Design review of a minibinder against a DUF943 family protein

The starting design was a helical minibinder of 63 residues, modelled against a DUF943 family protein from Enterobacteriaceae. All structures and binding outcomes here came from computation, and none was measured.

Target sequence: MKNKFPVMLLCLFMIGAIYNFWTLRPVSILYVYSDGYGIVNLVVDHMPLTDRGKIGWYLAHREYIQSTYPLFPEIRHRYYVTNVGEGFTNQENSPHEDLRCFPAIDSKKNCVIKDYFLIVDENVNENTRFYVSDGEVEYQMMSEHKLEFIPRPEALQE

Starting binder sequence: MTEEERKEAFKFINEAADELYADGDLFEKYQSLPDFIDSPEFKEYLKRKGGKNILELIKKLLA

Folding the sequences together gives this model.
Amino acid sequence: MKNKFPVMLLCLFMIGAIYNFWTLRPVSILYVYSDGYGIVNLVVDHMPLTDRGKIGWYLAHREYIQSTYPLFPEIRHRYYVTNVGEGFTNQENSPHEDLRCFPAIDSKKNCVIKDYFLIVDENVNENTRFYVSDGEVEYQMMSEHKLEFIPRPEALQE
Amino acid sequence: MTEEERKEAFKFINEAADELYADGDLFEKYQSLPDFIDSPEFKEYLKRKGGKNILELIKKLLA
Repeated sequence: MKNKFPVMLLCLFMIGAIYNFWTLRPVSILYVYSDGYGIVNLVVDHMPLTDRGKIGWYLAHREYIQSTYPLFPEIRHRYYVTNVGEGFTNQENSPHEDLRCFPAIDSKKNCVIKDYFLIVDENVNENTRFYVSDGEVEYQMMSEHKLEFIPRPEALQE
Repeated sequence: MTEEERKEAFKFINEAADELYADGDLFEKYQSLPDFIDSPEFKEYLKRKGGKNILELIKKLLA
């Protein structure tokens, strides 16, 4: 039998390289919703797999978001980064899913399944807060480069 | 709507959100301000704590 070990290593390397390229590709923002009162929803095609990666993406885009949707002291600002999943859908095509629909999209497929990569509370004079894992995990930005994990009591996680 | 009226409306709405959703549950139920304001919880809060003036300010805000 010829030695197949070098071929197997090459295949594993190529699989690993393809996986890294796919997971590290730039995030595409497919749609932006704003209610005009501090809520912004960014529908994206993917995000980094780790909590730190998701938060890092937000921080890299924070200035752009705030240039378009400025912060006001009287308003509570929350940004949703929403997974488009397999694409925009509707009640007919996804009858058993919890949907978030965007009436401003001129299409019968104007909904996404509620699946949030990241939720950000970005308020004037308050530390930025990040929610990941469907809101079950919270981080607080203590300084420009310091995140603090905020434990949530079991009774408050409903 | 004046800036002062806007600030008064948001102050009331923020206080309602703090009382009704003390630990951030608001995002699980309502994902826009109009949806929150139309909620039964907010309407009950408005009856308890609000008045005609604040109701009119909220209507102006959402117009």

The binder's first helix lay along a target loop, with Arg6 and Asp18 forming salt bridges to target Glu74 and Arg76. The following binder loop reached target Tyr116 and Ile119, while the second and fourth helices met target Tyr37. Each round mutated the current lead, initially this design, and was compared with it.

Round 1 changed phenylalanine 10 to serine and asparagine 14 to tyrosine, both in the first helix. Phe10 had rested against target Tyr37, Glu74 and Ile75, while Asn14 touched target Arg76 and hydrogen-bonded to the Glu74 backbone. Predicted binding was far weaker, with no reliable placement of the binder. Tyrosine may have been too bulky to replace that backbone bond, though the serine could also have contributed.

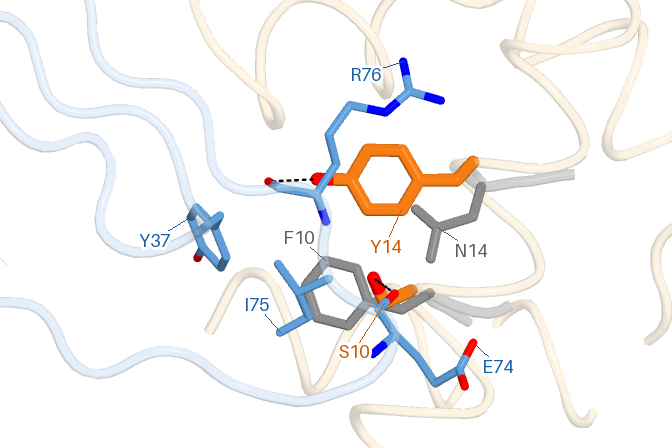
Asparagine 14 to tyrosine and phenylalanine 10 to serine near target Tyr37, Glu74, Ile75 and Arg76, with old side chains gray, new ones orange and target residues blue. Throughout, dashed lines are the polar contacts of just the one model drawn; the discussion ignores those that don't recur across predictions.

Round 2 mutated asparagine 14 to glutamate and, in the fourth helix, leucine 61 to phenylalanine. Asn14 had bonded to the target's Glu74 backbone, and Leu61 had touched target Tyr37 and bonded to it through its own backbone. The pair ranked far worse and gave no trustworthy pose. Glutamate cannot donate a hydrogen bond as asparagine does, and its charge near target Glu74 may have added repulsion.

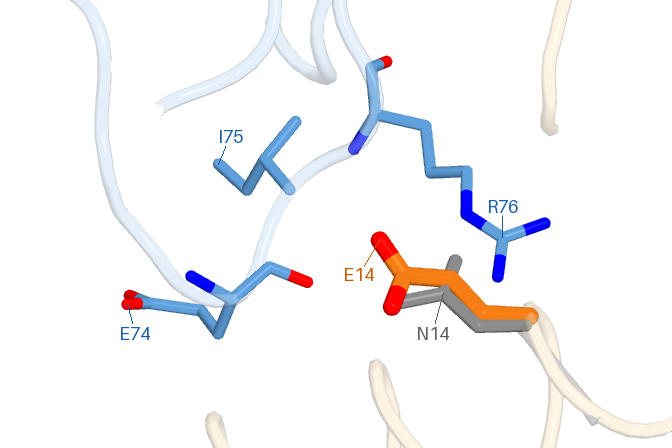
Asparagine 14 to glutamate, overlaid on the earlier pose beside target Glu74, Ile75 and Arg76.

Round 3 took alanine 17 to isoleucine in the first helix and glutamate 28 to aspartate in the loop. Ala17 had no lasting target contact, and Glu28 only grazed target Asp134. Predicted affinity was higher, and this became the current lead. Ile17 stayed clear of the target and Asp28 brushed target Lys114 and Tyr116. Binder Phe27 gained a backbone hydrogen bond to target Tyr80, and binder Gln31 reached target Arg100. The shorter acid may have helped the loop settle, but neither mutation was tested alone.

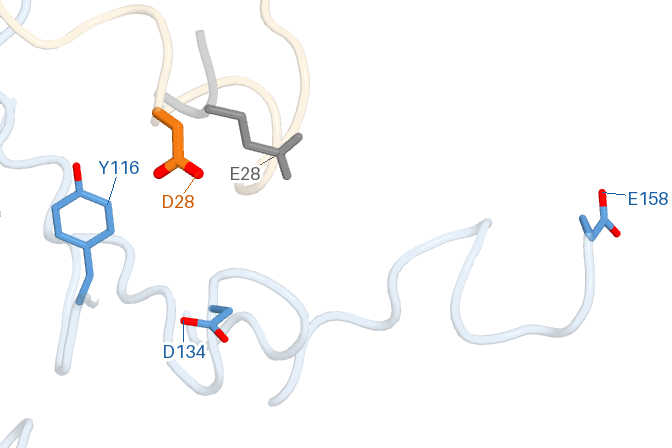
Glutamate 28 to aspartate, with target Tyr116, Asp134 and Glu158.

Round 4 combined phenylalanine 27 to tyrosine with leucine 33 to serine. Phe27 had lain against target Arg78, Ile119 and Tyr131. Leu33, in the second helix, had touched target Tyr37 and made a backbone hydrogen bond to target Asp35. The combination was predicted to be severely damaging, and the binder could not be placed with confidence. Serine plausibly left too little nonpolar surface against the target's Tyr37 ring.

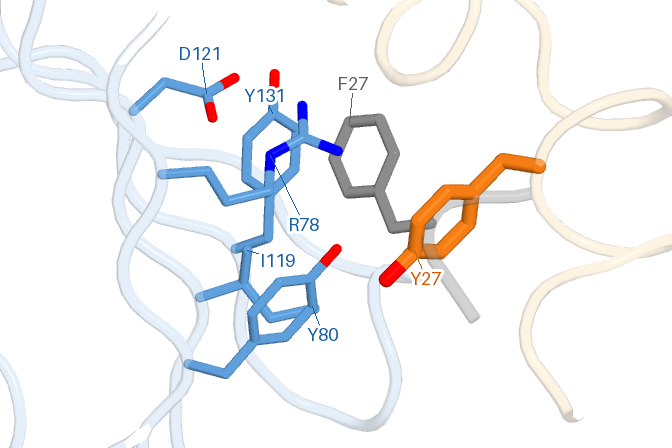
Phenylalanine 27 to tyrosine, overlaid on the earlier pose among target Arg78, Tyr80, Ile119 and Tyr131.

Round 5 changed phenylalanine 27 to leucine and tyrosine 30 to lysine. Both loop residues had bonded through their backbones to target Tyr80, with the Phe27 ring beside target Arg78 and the Tyr30 ring against target Ile39. The variant ranked much worse and had no dependable pose. Removing both rings while adding a positive charge near target Arg78 may have unseated the loop.

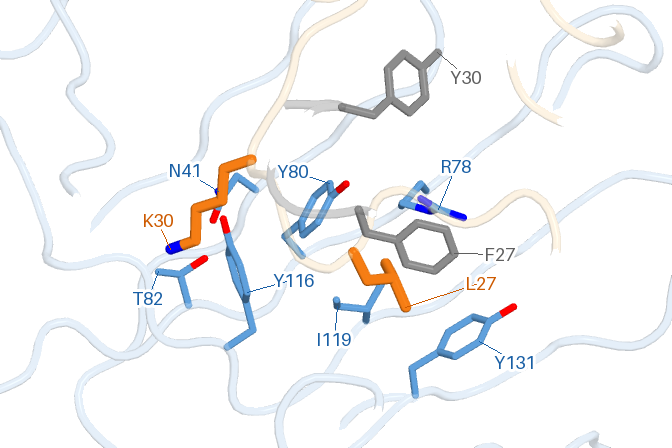
Phenylalanine 27 to leucine and tyrosine 30 to lysine, overlaid on the earlier pose near target Arg78, Tyr80 and Ile119.

Round 6 mutated leucine 33 to lysine and, in the fourth helix, leucine 62 to phenylalanine. Both leucines had leaned on target Tyr37. Predicted binding was much weaker, and no convincing arrangement of the complex emerged. Phenylalanine kept position 62 nonpolar, so the likelier cause was the charge that lysine brought into a hydrophobic contact.

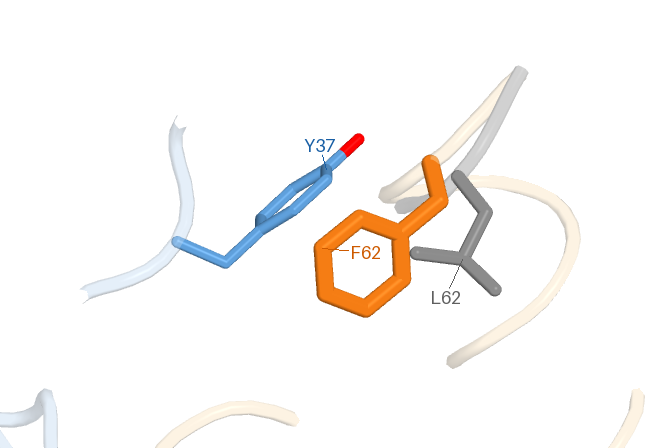
Leucine 62 to phenylalanine, overlaid on the earlier pose beside target Tyr37.

Round 7 took phenylalanine 10 to alanine and leucine 26 to asparagine. Phe10 had covered target Glu74 and Ile75, whereas Leu26, in the loop, had no persistent partner. The pair was predicted to be advantageous and was carried forward as the current lead. Ala10 still touched target Glu74, and Asn26 made no regular contact. The pose shifted, bringing binder Ile13 and Asn14 against target Ile75 and giving Asn14 a bond to the target's Arg76 backbone, while binder Phe27 and Leu61 lost their backbone bonds to target Tyr80 and Tyr37. The smaller side chain may have let the helix sit closer, although Asn26 could share the credit.

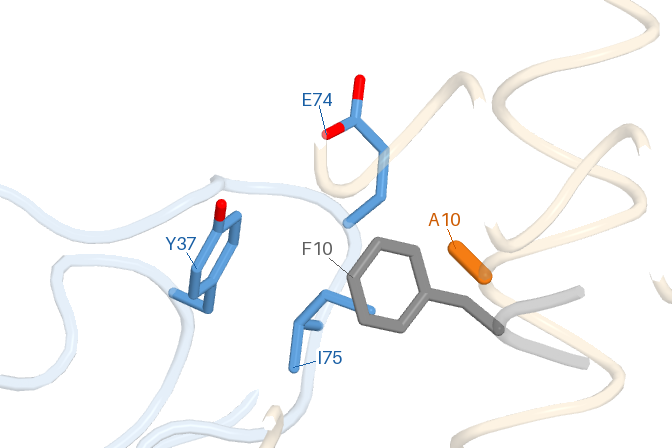
Phenylalanine 10 to alanine, with target Tyr37, Glu74 and Ile75.

Round 8 changed tyrosine 30 to phenylalanine and leucine 33 to phenylalanine. Tyr30 had touched target Ile39, and Leu33 had sat against target Tyr37 and Ile75. Predicted affinity was lower. Phe30 kept the tyrosine's contacts, and Phe33 spread further, onto target Gly38 and Ile39, but binder Ile13 lost target Ile75 and binder Pro34 lost target Asp35. The larger residue at 33 may have pushed its neighbors away.

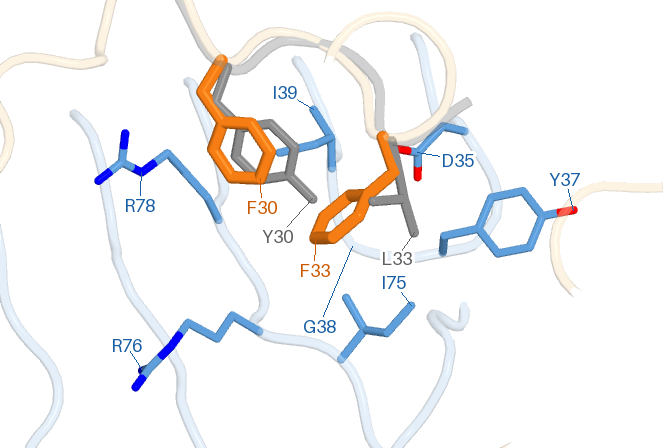
Leucine 33 to phenylalanine and tyrosine 30 to phenylalanine, with target Asp35, Tyr37, Gly38, Ile39 and Ile75.

Round 9 paired tyrosine 30 to methionine with leucine 61 to arginine. Tyr30 had contacted target Ile39 and Tyr80, and Leu61 now lay against target Phe72. These mutations were predicted to destabilize the complex greatly. Both new residues kept the same partners, and the backbone bond from binder Phe27 moved from target Arg78 to Tyr80. The contacts did not explain so large a loss, though a flexible or charged side chain might have disturbed the binder's own fold.

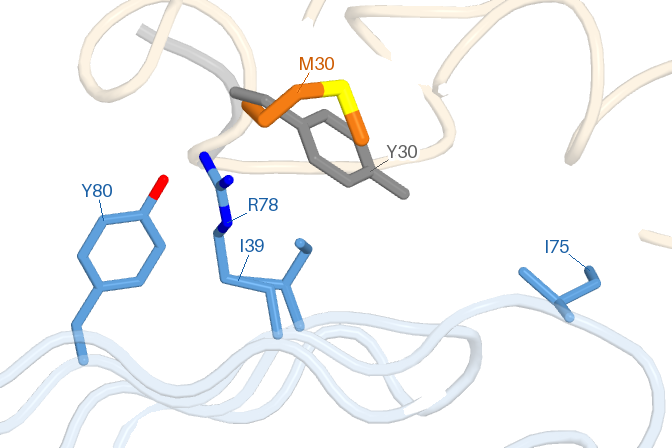
Tyrosine 30 to methionine, with target Ile39, Ile75, Arg78 and Tyr80.

Round 10 mutated leucine 62 to phenylalanine and alanine 63 to glutamine at the binder's C-terminus. Leu62 had touched target Tyr37 and bonded to it through the backbone, while Ala63 only skimmed it. Both were predicted to be tolerated, with no real gain, so the current lead stayed. Phe62 kept the contact without the bond, and Gln63 remained peripheral. This tolerance pointed to Lys33 as the problem in round 6.

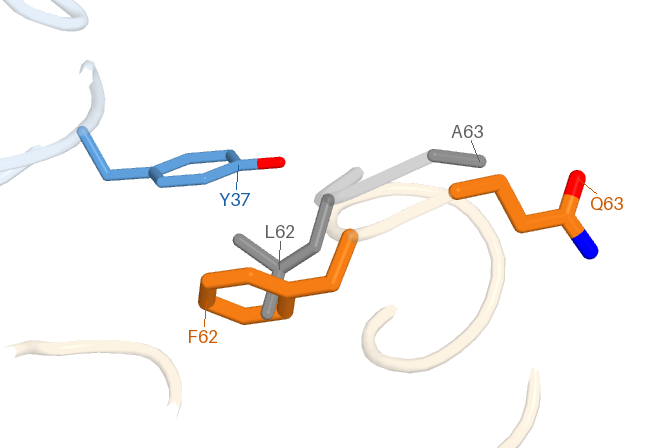
Leucine 62 to phenylalanine and alanine 63 to glutamine, beside target Tyr37.

Round 11 combined phenylalanine 27 to tyrosine with leucine 33 to phenylalanine. Phe27 had nestled among target Arg78, Ile119, Tyr131 and Gly135, and Leu33 against target Tyr37 and Ile75. The result ranked far worse. Phe33 kept the leucine's partners, while the Tyr27 ring lay against target Tyr116 and Ile119. Binder Gln31 and Ser32 lost hydrogen bonds to target Arg100 and Tyr33, suggesting that the two larger side chains together displaced the loop.

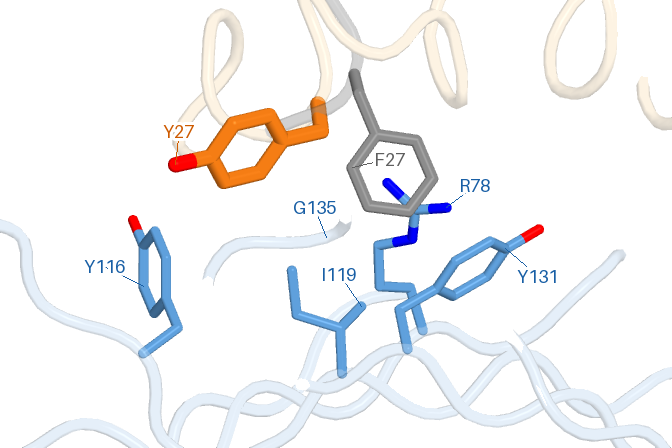
Phenylalanine 27 to tyrosine, with target Arg78, Tyr116, Ile119, Tyr131 and Gly135.

Round 12 changed tyrosine 21 to glutamate, in the first helix, and phenylalanine 27 to tyrosine. Tyr21 had made no sustained target contact, and Phe27 had occupied the patch around target Arg78 and Ile119. Predicted binding was stronger, making this the current lead. Glu21 formed a salt bridge with target Arg78, and Tyr27 lay against that arginine and target Ile39. Binder Asn14, Ile17 and Asp28 gained target Asn123, Arg76 and Tyr80 respectively, while binder Tyr30 lost its hold on target Ile39 and Tyr80. The charge pairing was a plausible source of the gain, though it was not isolated. Tyr27 had fared badly only alongside mutations of Leu33, so its effect may have depended on its neighbors.

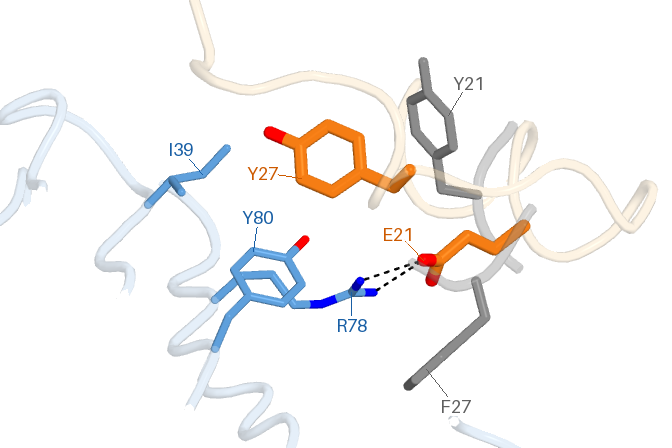
Tyrosine 21 to glutamate and phenylalanine 27 to tyrosine, with the old binder overlaid on the new pose near target Ile39, Arg78 and Tyr80.

Round 13 took glutamine 31 to arginine and leucine 62 to tyrosine. Gln31, in the loop, had touched target Tyr33 and Arg100 and hydrogen-bonded to the target's Cys101 backbone, while Leu62 held target Tyr37. Predicted affinity was far lower. Arg31 retained only target Arg100, and Tyr62 touched target Tyr37 without the backbone bond. Since phenylalanine had been tolerated at 62, the likelier cause was trading glutamine's hydrogen bond for a positive charge beside another arginine.

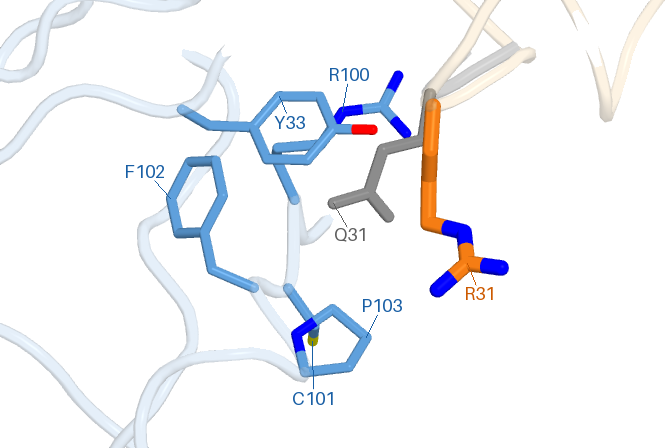
Glutamine 31 to arginine, with target Tyr33, Arg100, Cys101, Phe102 and Pro103.

Round 14 mutated glutamate 21 to glutamine and aspartate 28 to glutamate. Glu21 had paired with target Arg78, and Asp28 had touched target Tyr80 and made a backbone bond to target Arg100. The variant ranked worse. Gln21 hydrogen-bonded to target Asp121 instead, and Glu28 merely brushed target Tyr116. The loss fitted a role for both the salt bridge and the shorter side chain at 28, without separating them.

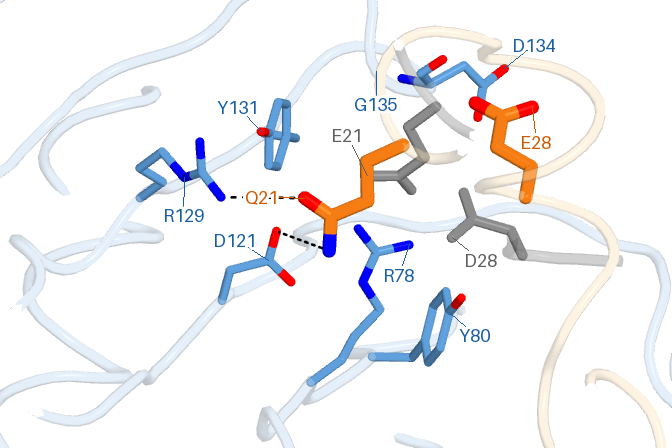
Aspartate 28 to glutamate and glutamate 21 to glutamine, with target Arg78, Tyr80, Asp121 and Asp134.

Round 15 changed leucine 61 to phenylalanine and leucine 62 to phenylalanine. The leucines had rested on target Phe72 and Tyr37 respectively. Predicted binding was about the same, and the current lead was kept. Phe61 extended to target Tyr37 and Ile75, and Phe62 stayed on Tyr37, but binder Asn14 and Asp28 lost bonds to target Asn123 and Arg100. Gains and losses may have cancelled. The tolerance of Phe61 also made Glu14 the stronger suspect in round 2.

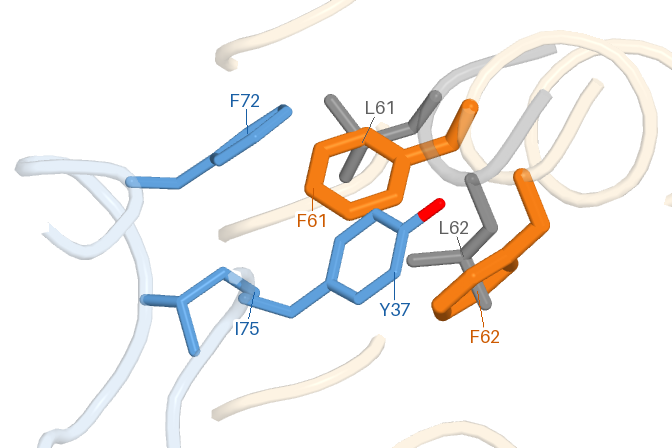
Leucine 61 to phenylalanine and leucine 62 to phenylalanine, with target Tyr37, Phe72 and Ile75.

Round 16 paired alanine 10 to arginine with leucine 33 to valine. Ala10 had touched target Glu74, and Leu33 target Asp35, Tyr37 and Ile75. The mutations were predicted to be highly damaging, leaving no credible pose. Arginine may have been too large for the shifted helix despite the nearby acid, and valine, shorter and less suited to helices, may have underfilled the leucine's site.

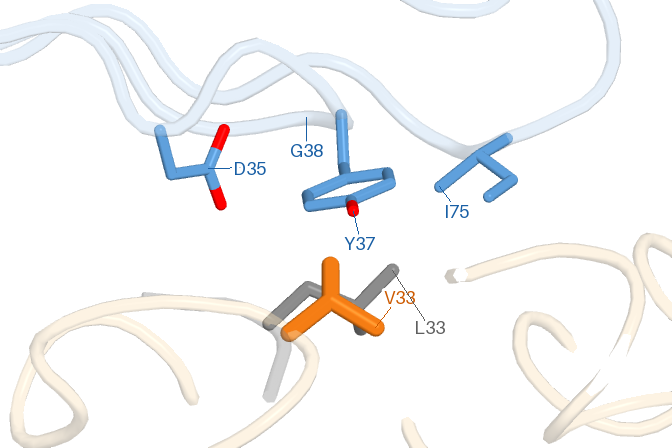
Leucine 33 to valine, overlaid on the earlier pose near target Asp35, Tyr37, Gly38 and Ile75.

Round 17 mutated tyrosine 27 to tryptophan and serine 32 to leucine, both in the loop. Tyr27 had lain against target Ile39 and Arg78, and Ser32 against target Asp35. The design ranked much worse. The Trp27 ring sat over target Ile119 and Gly135, and Leu32 added target Tyr33. Binder Asp28 and Gln31 lost their bonds to target Arg100 and Cys101, and binder Glu21 came close to the like-charged target Asp121. The added bulk probably forced the loop out of position.

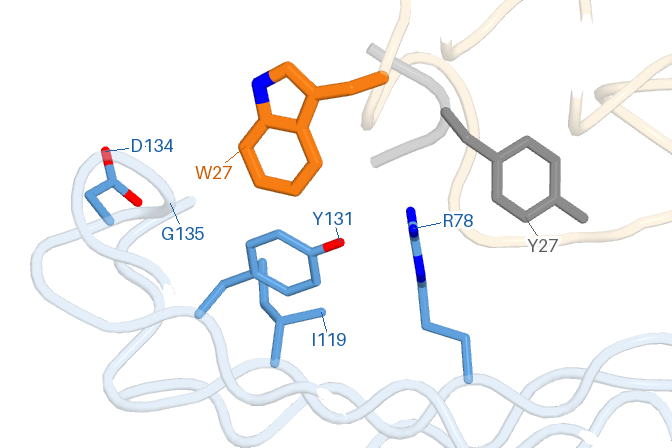
Tyrosine 27 to tryptophan, with the old binder overlaid on the new pose near target Arg78, Ile119, Tyr131 and Gly135.

Round 18 took alanine 10 to asparagine and, in the loop, lysine 29 to leucine. Ala10 had sat against target Glu74, and Lys29 only grazed target Arg100 and Lys114. Predicted binding was far weaker. Asn10 scarcely reached target Glu74 and Ile75, Leu29 had no stable partner, and binder Asn14 lost target Ile75, Arg76 and Asn123. Asparagine, polar and a poor helix former, may have unsettled the first helix.

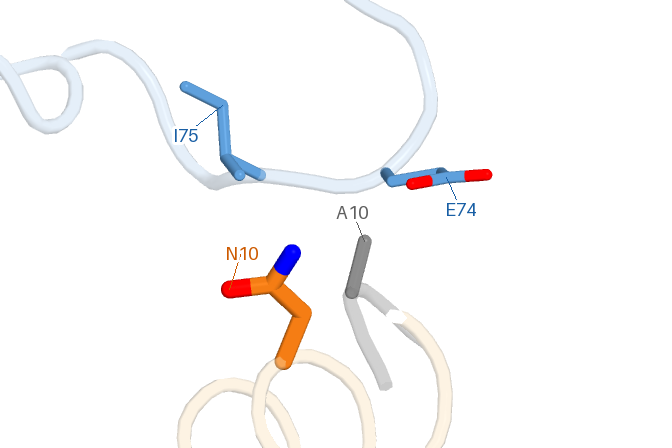
Alanine 10 to asparagine, with target Glu74 and Ile75.

Round 19 changed arginine 6 to isoleucine and aspartate 28 to serine. Arg6 had touched target Glu74, by now without a salt bridge, and Asp28 had contacted target Tyr80 and Arg100. Predicted affinity was essentially unchanged, and the current lead was retained. Ile6 still met target Glu74, and Ser28 kept target Tyr80 but lost the backbone bond to Arg100. Neither charge appeared essential, and short length may have mattered more at 28.

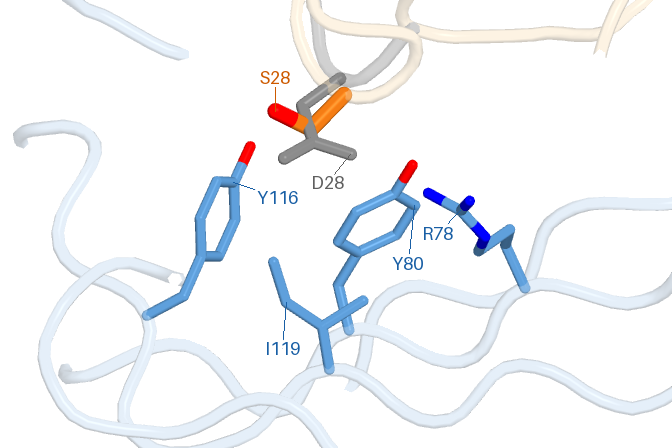
Aspartate 28 to serine, with target Arg78, Tyr80, Tyr116 and Ile119.

The best design overall was the one from round 12, which ranked far better than the start and had a confidently predicted interface. It carried Ala10, Ile17, Glu21, Asn26, Tyr27 and Asp28.

Final binder sequence: MTEEERKEAAKFINEAIDELEADGDNYDKYQSLPDFIDSPEFKEYLKRKGGKNILELIKKLLA

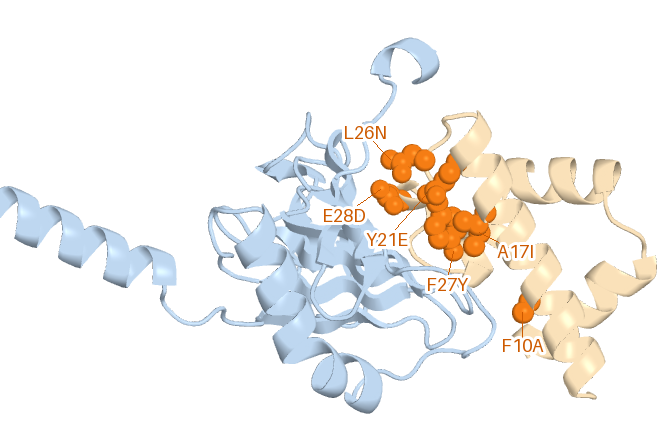
The whole final complex, with the target pale blue, the binder pale orange and the side chains that differ from the start as orange spheres.

Because mutations came in pairs, the preferences at single positions remained inferences. Along the binder's first helix, the predictions favored alanine at 10 against target Glu74, asparagine at 14 to bond with the backbone of target Glu74 and Arg76, and acids at 18 and 21 facing target Arg76 and Arg78. In the binder's loop they favored phenylalanine or, alongside Glu21, tyrosine at 27, a short residue at 28 against target Tyr80, and glutamine at 31 reaching target Cys101. Around target Tyr37, Phe72 and Ile75, they favored leucine at binder position 33 and accepted leucine or phenylalanine at 61 and 62.

The predictions disfavored every variant that replaced binder Asn14, Tyr30 or Leu33, along with those carrying polar or charged residues at 10, arginine at 31 or 61, or tryptophan at 27 with leucine at 32. Overall they favored acids opposite the target's Arg76 and Arg78, preserved backbone hydrogen bonds and side chains sized to their sites, while extra bulk for added contact brought no reliable predicted gain.